The target is a bacterial protein containing an HMA (heavy-metal-associated) domain. Its site spans a face of beta strands, the adjoining loops and the edge of a helix, and the binder was an antibody Fv. All structures and binding effects here were computed, not measured in a laboratory.

Target sequence: MHTTQRLTIPIDGLGCGGALRAEGVLSRLPGVIRAYVNPATEMGYVEYDPGQFDLSHLRSALARAGFEAGPPSIR

Starting design: VH: DVHLQESGPGLVKPSQSLSLTCYVTGYSITRVDALTWIRQFPGNKLEWMGYIKKKGKTSYNPSLKNRISITRDTSKNQFFLKLNSVTAEDTASYYCAAEITRNNEPMAYWGQGTTLTVSS VL: QIVLTQSPAIMSASPGEKVTLTCSASSTISSSYFYWYQQKPGSSPKLWIYSNSWRMSGVPARFSGSGSGTSYSLTISSLEAEDGASYFCHQIGSLPFTFGGGTKLEIK

Predicted starting complex, target first:
Amino acid sequence: MHTTQRLTIPIDGLGCGGALRAEGVLSRLPGVIRAYVNPATEMGYVEYDPGQFDLSHLRSALARAGFEAGPPSIR
Amino acid sequence: DVHLQESGPGLVKPSQSLSLTCYVTGYSITRVDALTWIRQFPGNKLEWMGYIKKKGKTSYNPSLKNRISITRDTSKNQFFLKLNSVTAEDTASYYCAAEITRNNEPMAYWGQGTTLTVSS
Amino acid sequence: QIVLTQSPAIMSASPGEKVTLTCSASSTISSSYFYWYQQKPGSSPKLWIYSNSWRMSGVPARFSGSGSGTSYSLTISSLEAEDGASYFCHQIGSLPFTFGGGTKLEIK
């Protein structure tokens, strides 16, 4: 029944070790199956369950952790 | 679609400088996440040389730091490698690459490579 | 700098066999930052697996990546003739980014 979906999101302010912290923030969001943050390109990749995941919370969760996130792209 | 092509001299004498151009078509380099140079030595070992990111920041392999420069010309949609003071150990195939987030994947587009030989 | 070691340098296997390629890191890296490339003779490397276990589009499901810490592997569950290539591991967790020396997979 569940198909997973993926999104990407640009993330500013990563710095040293910030990619792992941002990845942790994303991974703890409800409905997120897996997250990956590339420190070189500063892009986040999220695989999620659309029945559980609330996209509106994505940028605010990153902001609370001290990151500045761009608009997500879903496909 | 997105295409990259390296161009360079093929042969360079020791102590001279190597200059390579990467011609990019099908995508604006202003939107590329990272523009990278990689080389492959005889024996197939790969070495990351450095990149220039979307906002213009560069990072280089420390083994090349004092010899390498990566730049771009967004009006020509090209980016460049300069490597000073070459020796025979710089003989390799040189690839340019563009990392573009597309279809929610880190699409990596590589050129077909150009061989540089350093010989007196 | 993190050294990635791939052994053996050359491996042979027959179609239908399960093949596991290994990559050892000189120090611990987050598995998120492990990539695998495939390179055929006369061609540039192609990104095959990113972030340890995510296949690029077009990569057959028989390929899977796994591992953590200093030990990583690429598994082909049932080898096909078209899988003959050199496979390189690559890390982007620590500058300078580095590649393994590669394993050439030959089809018997």
């Amino acid at each position: 029944m569940h198909t997973t979906q993926r999104l990407t999101i640009p993330i500013d302010g990563l710095g040293c070790g910030g990619a792992l912290r941002a990845e942790g923030v994303l991974s703890r969001l409800p409905g997120v199956i897996r997250a990956y943050v590339n420190p070189a390109t500063e892009m986040g990749y999220v695989e999620y369950d659309p029945g559980q995941f609330d996209l509106s919370h994505l940028r605010s969760a990153l902001a609370r952790a001290g990151f500045e996130a761009g608009p997500p792209s879903i496909r | 679609d997105v295409h990259l092509q390296e161009s360079g001299p093929g042969l360079v004498k020791p102590s001279q400088s190597l200059s390579l151009t990467c011609y990019v078509t099908g995508y604006s380099i202003t939107r590329v996440d990272a523009l990278t140079w990689i080389r492959q030595f005889p024996g197939n070992k790969l070495e990351w040389m450095g990149y220039i990111k979307k906002k213009g920041k560069t990072s280089y392999n420390p083994s090349l730091k004092n010899r390498i420069s990566i730049t771009r010309d967004t009006s020509k949609n090209q980016f460049f490698l300069k490597l000073n003071s070459v020796t025979a150990e710089d003989t390799a195939s040189y690839y340019c690459a563009a990392e573009i987030t597309r279809n929610n994947e880190p699409m990596a587009y590589w050129g077909q490579g150009t061989t540089l030989t350093v010989s007196s | 700098q993190i050294v990635l070691t791939q052994s053996p340098a050359i491996m042979s296997a027959s179609p239908g066999e399960k093949v596991t390629l290994t990559c050892s890191a000189s120090s611990t890296i987050s598995s998120s930052y492990f990539y695998w490339y495939q390179q055929k003779p006369g061609s540039s490397p192609k990104l095959w697996i990113y972030s340890n276990s995510w296949r690029m589009s077009g990569v057959p499901a028989r390929f899977s990546g796994s591992g953590s810490g200093t030990s990583y592997s690429l598994t082909i569950s049932s080898l096909e003739a078209e899988d003959g290539a050199s496979y390189f591991c690559h890390q982007i967790g620590s500058l300078p980014f580095t590649f393994g020396g590669g394993t050439k997979l030959e089809i018997k």

Numbering is sequential along each chain, and residues without a heavy-chain or light-chain label belong to the target. Each trial was compared with the parent sequence, the best design up to that point.

The first trial combined heavy-chain D33H + light-chain F97Y, replacing an aspartate that rested against Thr41 and a phenylalanine that lay on Ala40. Think of the pair as neutral for predicted binding. The histidine reached both Thr41 and Met43, and the tyrosine stayed on Ala40. Heavy-chain Thr101 and Asn104 lost their packing against Tyr45 and Arg6, respectively, perhaps cancelling any gain. The parent sequence stayed unchanged.

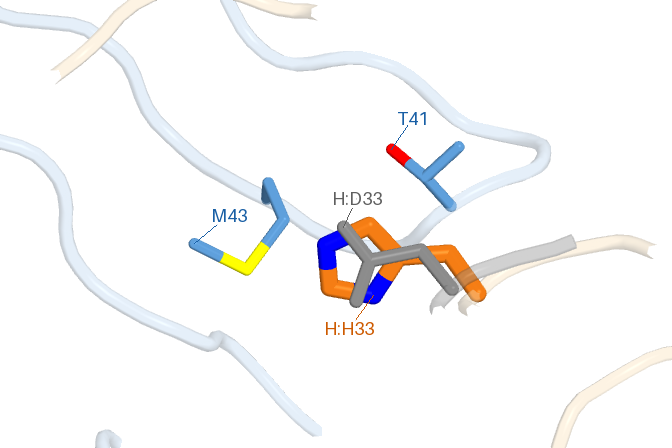
Heavy-chain D33H beside Thr41 and Met43, with the old side chain gray, the new one orange and target residues blue. In every panel, a dashed line is a polar contact in that particular model; some don't hold up in repeat predictions, and the text doesn't count them.

Light-chain W54L replaced a CDR-L2 tryptophan that lay against Arg6, Arg34, Tyr36 and Tyr45 and hydrogen-bonded to Glu47. The bottom line was poorer predicted binding, and the mutation was dropped. No reliable pose emerged, so any explanation is tentative, but leucine has neither the broad ring nor the hydrogen-bond donor of tryptophan.

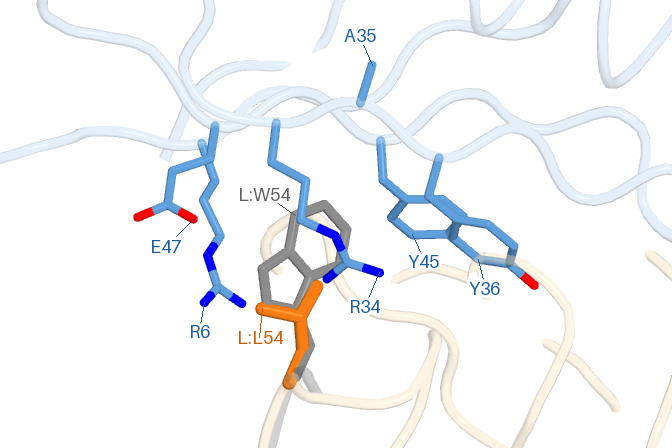
Light-chain W54L overlaid on the earlier pose, with Arg6, Arg34, Tyr36, Tyr45 and Glu47.

Heavy-chain A34L + N103D changed a CDR-H1 alanine that grazed Thr41 and a CDR-H3 asparagine that grazed Arg75. With these mutations, the modelled interaction was greatly reinforced, and this became the parent sequence. The leucine settled against Ala40 and Thr41, and the aspartate formed a salt bridge with Arg75, although heavy-chain Lys53 lost its bridge to Glu42. Fuller packing, charge pairing or both could have been responsible.

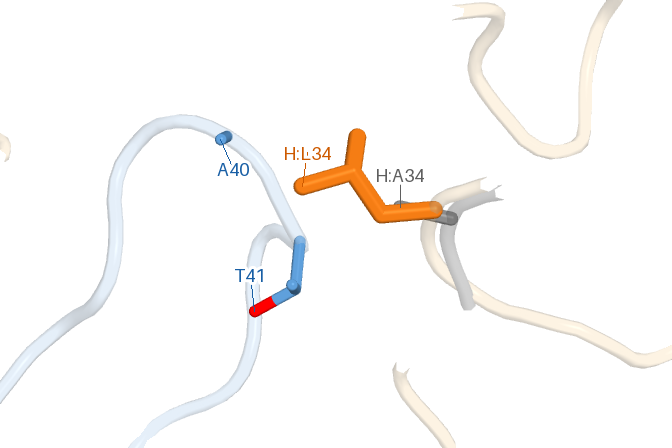
Heavy-chain A34L beside Ala40 and Thr41.

Next came heavy-chain K53E + light-chain N52D. The lysine had leaned on Ala40, while the asparagine only brushed Arg34. Introducing the pair was predicted to weaken binding, so it was left out. The glutamate hardly reached Ala40, and the aspartate gained no salt bridge with Arg34. Lost packing may have mattered, but neither mutation was tested alone.

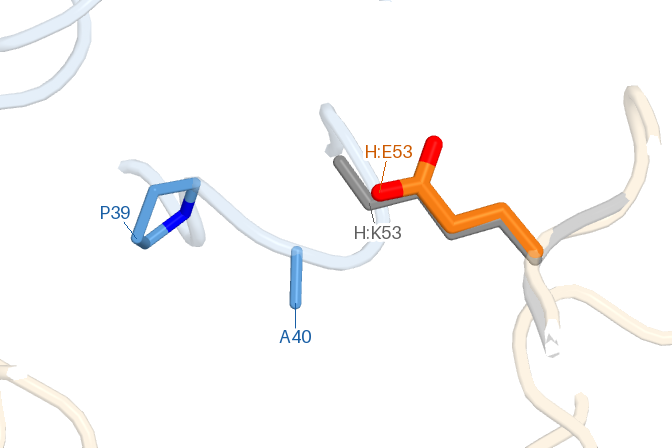
Heavy-chain K53E near Pro39 and Ala40.

Light-chain W54K returned to the tryptophan, which in this parent sequence also touched Ala35. The mutation was likely very detrimental to binding, according to the prediction, and was rejected. Again the pose was too uncertain to read. Losing the ring probably hurt, and a positive charge near Arg6 and Arg34 may have added to the cost.

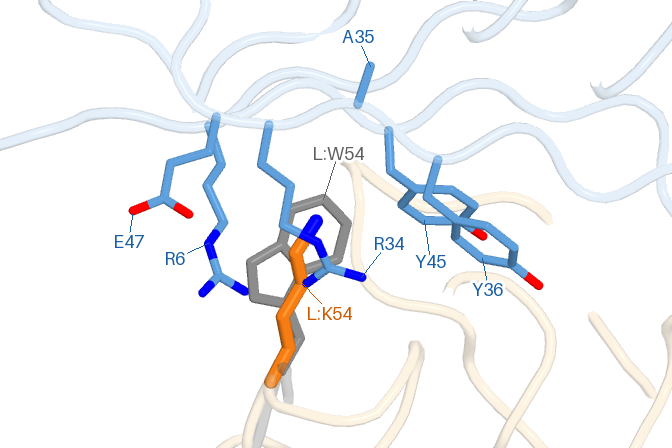
Light-chain W54K overlaid on the earlier pose, with Arg6, Arg34, Tyr36, Tyr45 and Glu47.

Light-chain F97Y was then tried alone, adding a hydroxyl to the CDR-L3 ring on Ala40. With it, the target was expected to be held more tightly, and it joined the parent sequence. The tyrosine only skimmed Ala40, so the contacts did not explain the gain. Its earlier, neutral outing had involved a second mutation and a different parent sequence.

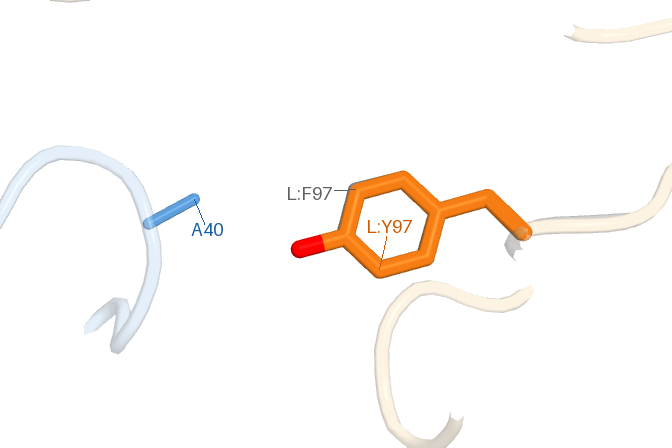
Light-chain F97Y beside Ala40.

Heavy-chain R31N swapped a CDR-H1 arginine that had no lasting contact with the target. Think of it as making no real difference to computed binding. The asparagine also stayed clear, which probably explained the tolerance, and it was not kept.

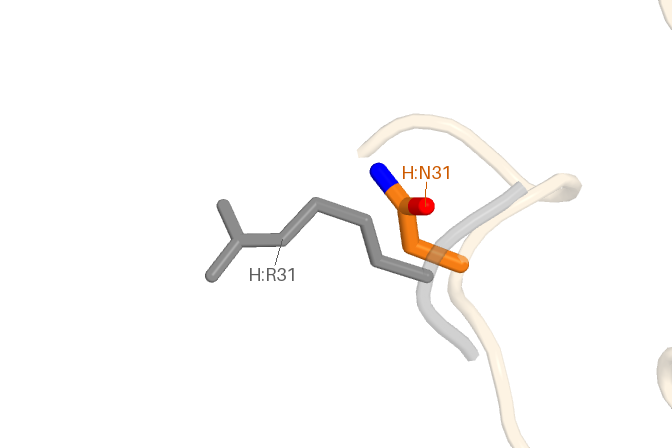
Heavy-chain R31N, with no target residue close enough to draw.

Heavy-chain Y51E replaced a CDR-H2 tyrosine that sat against Ala40. The bottom line was far poorer predicted binding, so the tyrosine stayed. The glutamate scarcely met Ala40. An alanine's methyl group offers a charge nothing to pair with, and the aromatic ring was probably much better cover for it.

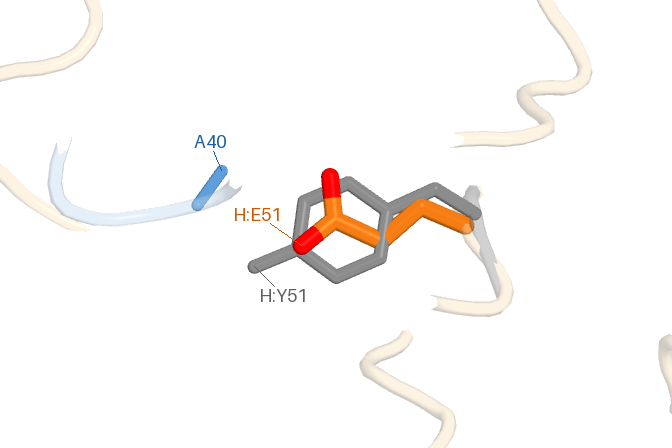
Heavy-chain Y51E beside Ala40.

Heavy-chain D103N + light-chain F34M restored the original asparagine and changed a CDR-L1 phenylalanine with no steady target contact. By now the aspartate only grazed Arg75. The two mutations reinforced the predicted interaction and entered the parent sequence. Neither new residue held onto the target, but light-chain Trp54 gained packing against Glu47, hinting at an indirect effect. Credit could not be divided, though the earlier salt bridge to Arg75 appeared dispensable.

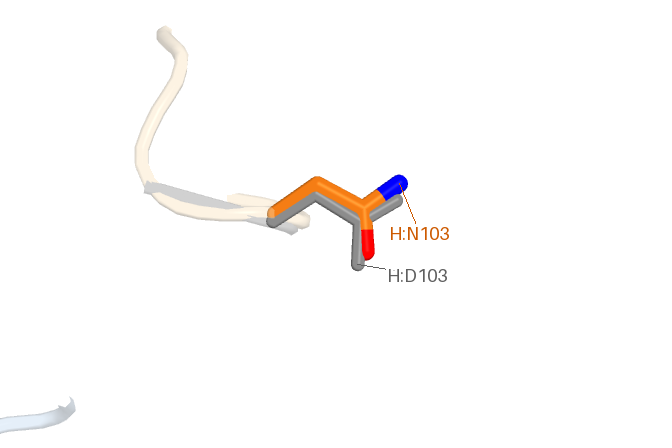
Heavy-chain D103N, with no target residue close enough to draw.

Heavy-chain E105V altered a CDR-H3 glutamate that lightly touched Tyr45. Introducing it weakened modelled binding, and it was discarded. The valine brushed Arg6, Thr8 and Tyr45. Some contacts appeared elsewhere, including a salt bridge from heavy-chain Lys53 to Glu42, but light-chain Trp54 stopped packing against Glu47. An acid may have suited the neighborhood of Arg6 better than a nonpolar group.

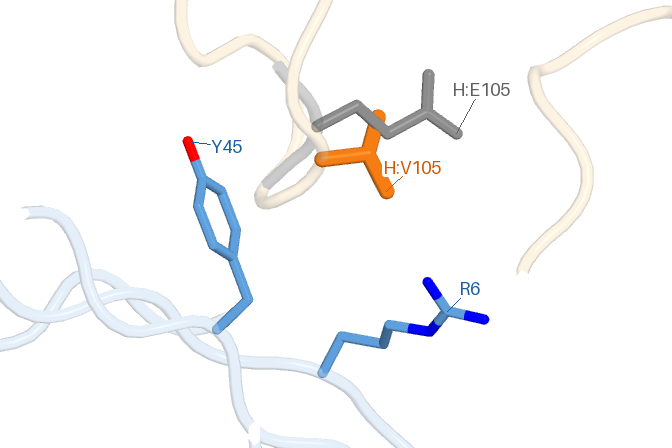
Heavy-chain E105V near Arg6 and Tyr45.

Light-chain S51M enlarged a CDR-L2 serine that nestled against Tyr36 and hydrogen-bonded to Arg34 through both backbone and side chain. The computation marked it as likely very detrimental, and the serine was retained. Methionine kept the backbone bond and lay on Tyr36 and Tyr45, but lost the side-chain bond. Its bulk seemingly disturbed its neighbors too: light-chain Tyr50 stopped packing on Tyr36, and light-chain Trp54 lost its hydrogen bond to Glu47.

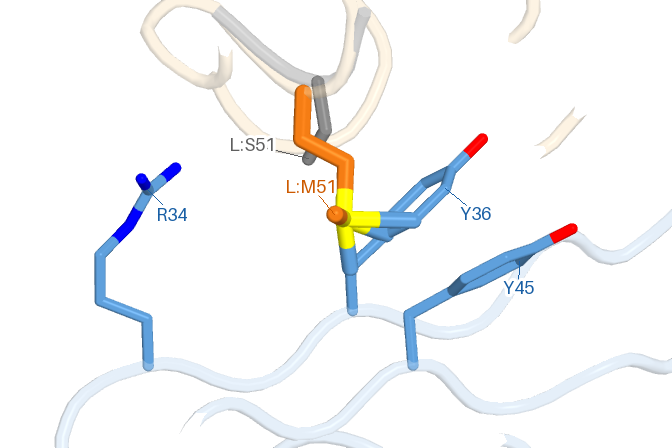
Light-chain S51M among Arg34, Tyr36 and Tyr45.

Heavy-chain E105M + light-chain S53E replaced the glutamate near Tyr45 and a serine hydrogen-bonded to Arg34. With both in place, the target was expected to be held more weakly, so neither was adopted. Methionine made only glancing contacts with Arg6, Thr8 and Tyr45, and the new glutamate failed to pair with Arg34. Light-chain Trp54 also lost its hold on Glu47, which may have outweighed gains elsewhere.

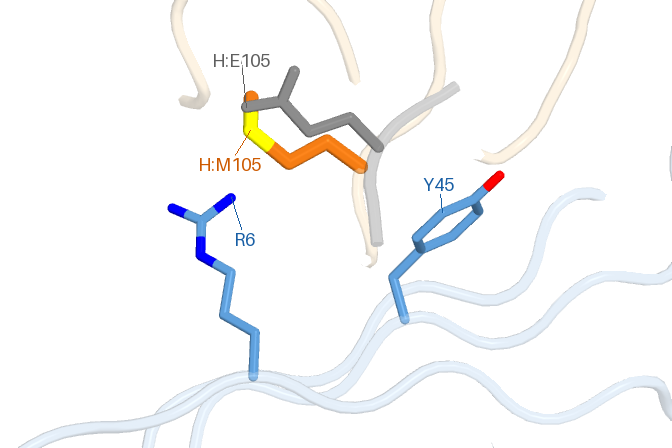
Heavy-chain E105M near Arg6 and Tyr45.

Light-chain S32F + S53K changed two serines. The first hydrogen-bonded to Glu23 and touched Tyr36, and the second bonded to Arg34. Think of this as a major downgrade to predicted binding, and it was not carried forward. Phenylalanine lay against Glu23 and Tyr36, while lysine barely reached the like-charged Arg34. Losing both serine hydrogen bonds was a plausible cause, even though light-chain Tyr33 picked up one to Glu23.

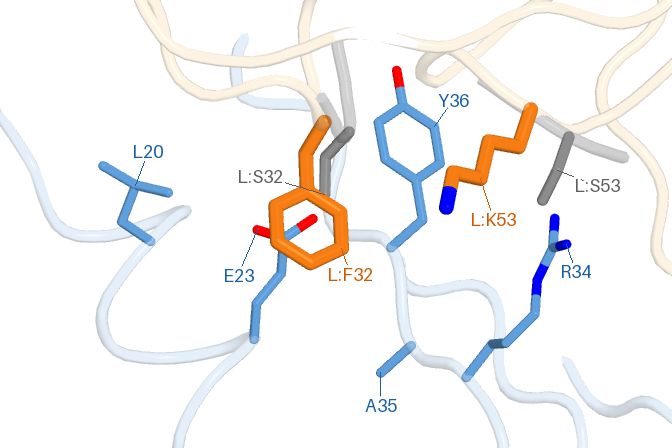
Light-chain S32F + S53K near Leu20, Glu23, Arg34 and Tyr36.

Heavy-chain K55R replaced a CDR-H2 lysine that by then only skimmed Asp12. The bottom line was essentially unaffected binding in the model, and the parent sequence stood. Arginine formed salt bridges with Asp12 and Glu42, but such pairs may earn little when water competes for the charges.

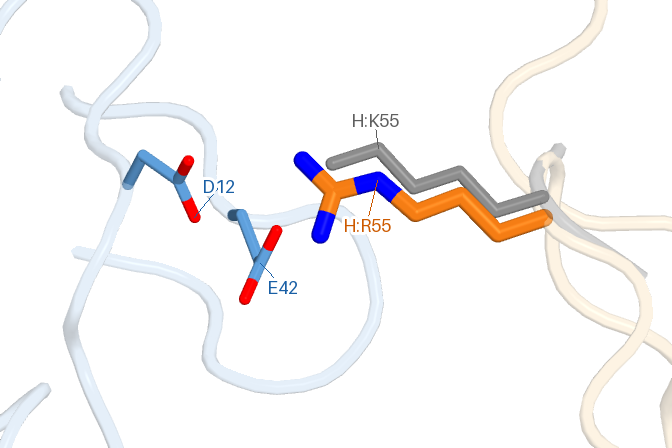
Heavy-chain K55R with Asp12 and Glu42.

Light-chain Y50W + S51D changed two residues resting on Tyr36: a framework tyrosine hydrogen-bonded to Arg6 and the serine bonded to Arg34. The pair severely undermined the predicted interaction and was rejected. The new tryptophan covered Tyr36 and Tyr45 without bonding to Arg6. The aspartate bridged to Arg34 but sat near the like-charged Glu23. Light-chain Trp54 lost its packing on both tyrosines and its bond to Glu47, suggesting crowding as well as repulsion.

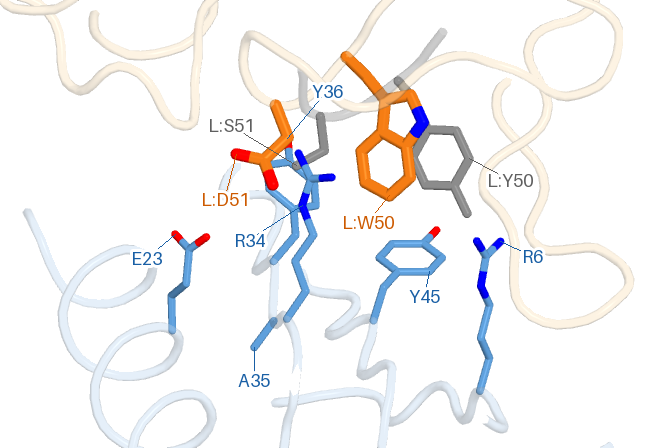
Light-chain Y50W + S51D among Arg6, Glu23, Arg34, Tyr36 and Tyr45.

Heavy-chain D33F + light-chain W54N replaced the aspartate on Thr41 and the tryptophan spanning the strands. Introducing them sharply weakened computed binding, so both were dropped. Phenylalanine reached Thr41 and Met43, but asparagine merely grazed Arg34, and light-chain Tyr50 lost its bond to Arg6. Given the earlier single mutations, removing the tryptophan was the likelier cause.

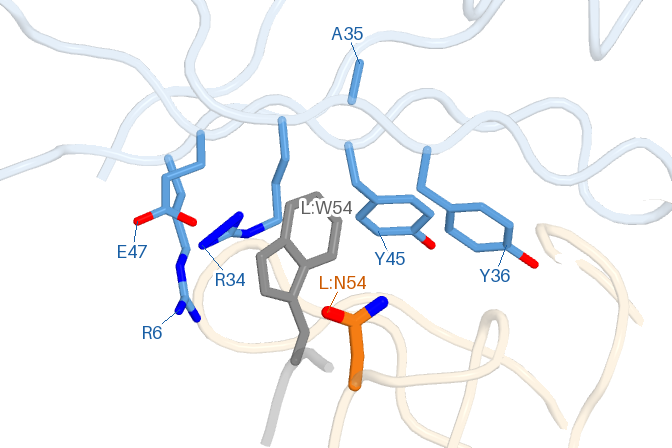
Light-chain W54N with Arg6, Arg34, Tyr36, Tyr45 and Glu47.

Heavy-chain K55N + light-chain S30Y altered residues lightly touching Asp12 and Leu20, respectively. The pair was likely neutral for predicted binding and was not kept. Asparagine made no lasting contact, while tyrosine settled on Leu20. Either both effects were small or they offset each other.

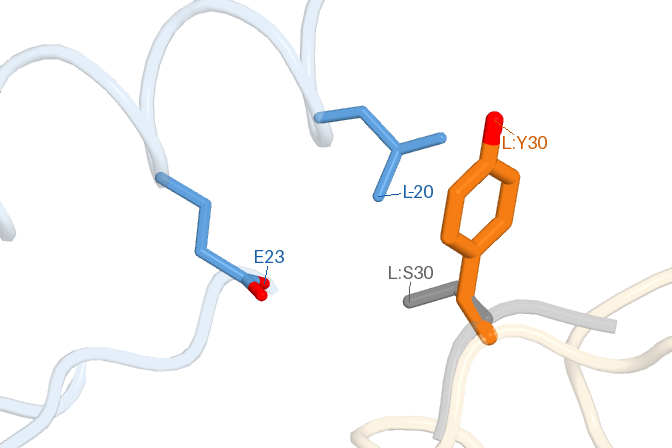
Light-chain S30Y near Leu20 and Glu23.

The best design carried heavy-chain A34L and light-chain F34M + F97Y. It had a confidently modelled interface and was predicted to bind far better than the starting design.

Final design: VH: DVHLQESGPGLVKPSQSLSLTCYVTGYSITRVDLLTWIRQFPGNKLEWMGYIKKKGKTSYNPSLKNRISITRDTSKNQFFLKLNSVTAEDTASYYCAAEITRNNEPMAYWGQGTTLTVSS VL: QIVLTQSPAIMSASPGEKVTLTCSASSTISSSYMYWYQQKPGSSPKLWIYSNSWRMSGVPARFSGSGSGTSYSLTISSLEAEDGASYFCHQIGSLPYTFGGGTKLEIK

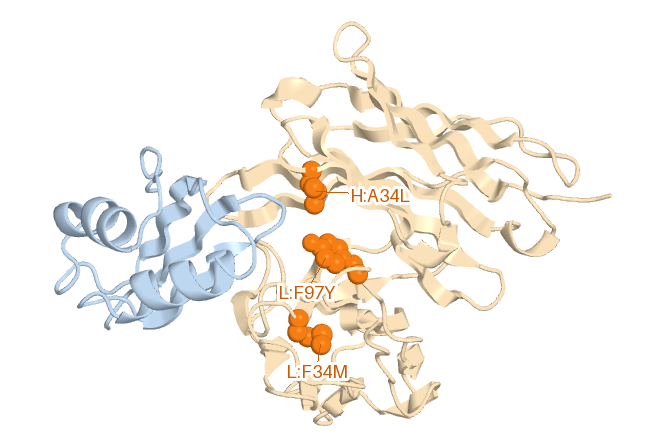
The final complex, with the target pale blue, the binder pale orange and side chains that differ from the start as orange spheres.

Against this target, the predictions favored a broad aromatic ring across the strands: light-chain Trp54, covering Arg6, Arg34, Tyr36 and Tyr45 and hydrogen-bonding to Glu47. Around it, they favored light-chain Tyr50 and small hydrogen-bonding serines at light-chain positions 32, 51 and 53, facing Glu23 and Arg34. Light-chain Tyr33 and Tyr35 flanked Tyr36, while heavy-chain Thr101, Asn104 and Pro106 covered the stretch from Tyr45 to Thr8 and Arg75, though none of these five was varied.

At Ala40 and Thr41, the favored designs offered aromatic or nonpolar side chains, namely heavy-chain Tyr51 and Leu34, with light-chain Tyr97 nearby. They also kept heavy-chain Glu105. The predictions argued against replacing the tryptophan, enlarging the serines or putting acids against Ala40, and they gave no clear reward for extra salt bridges to Asp12 and Glu42.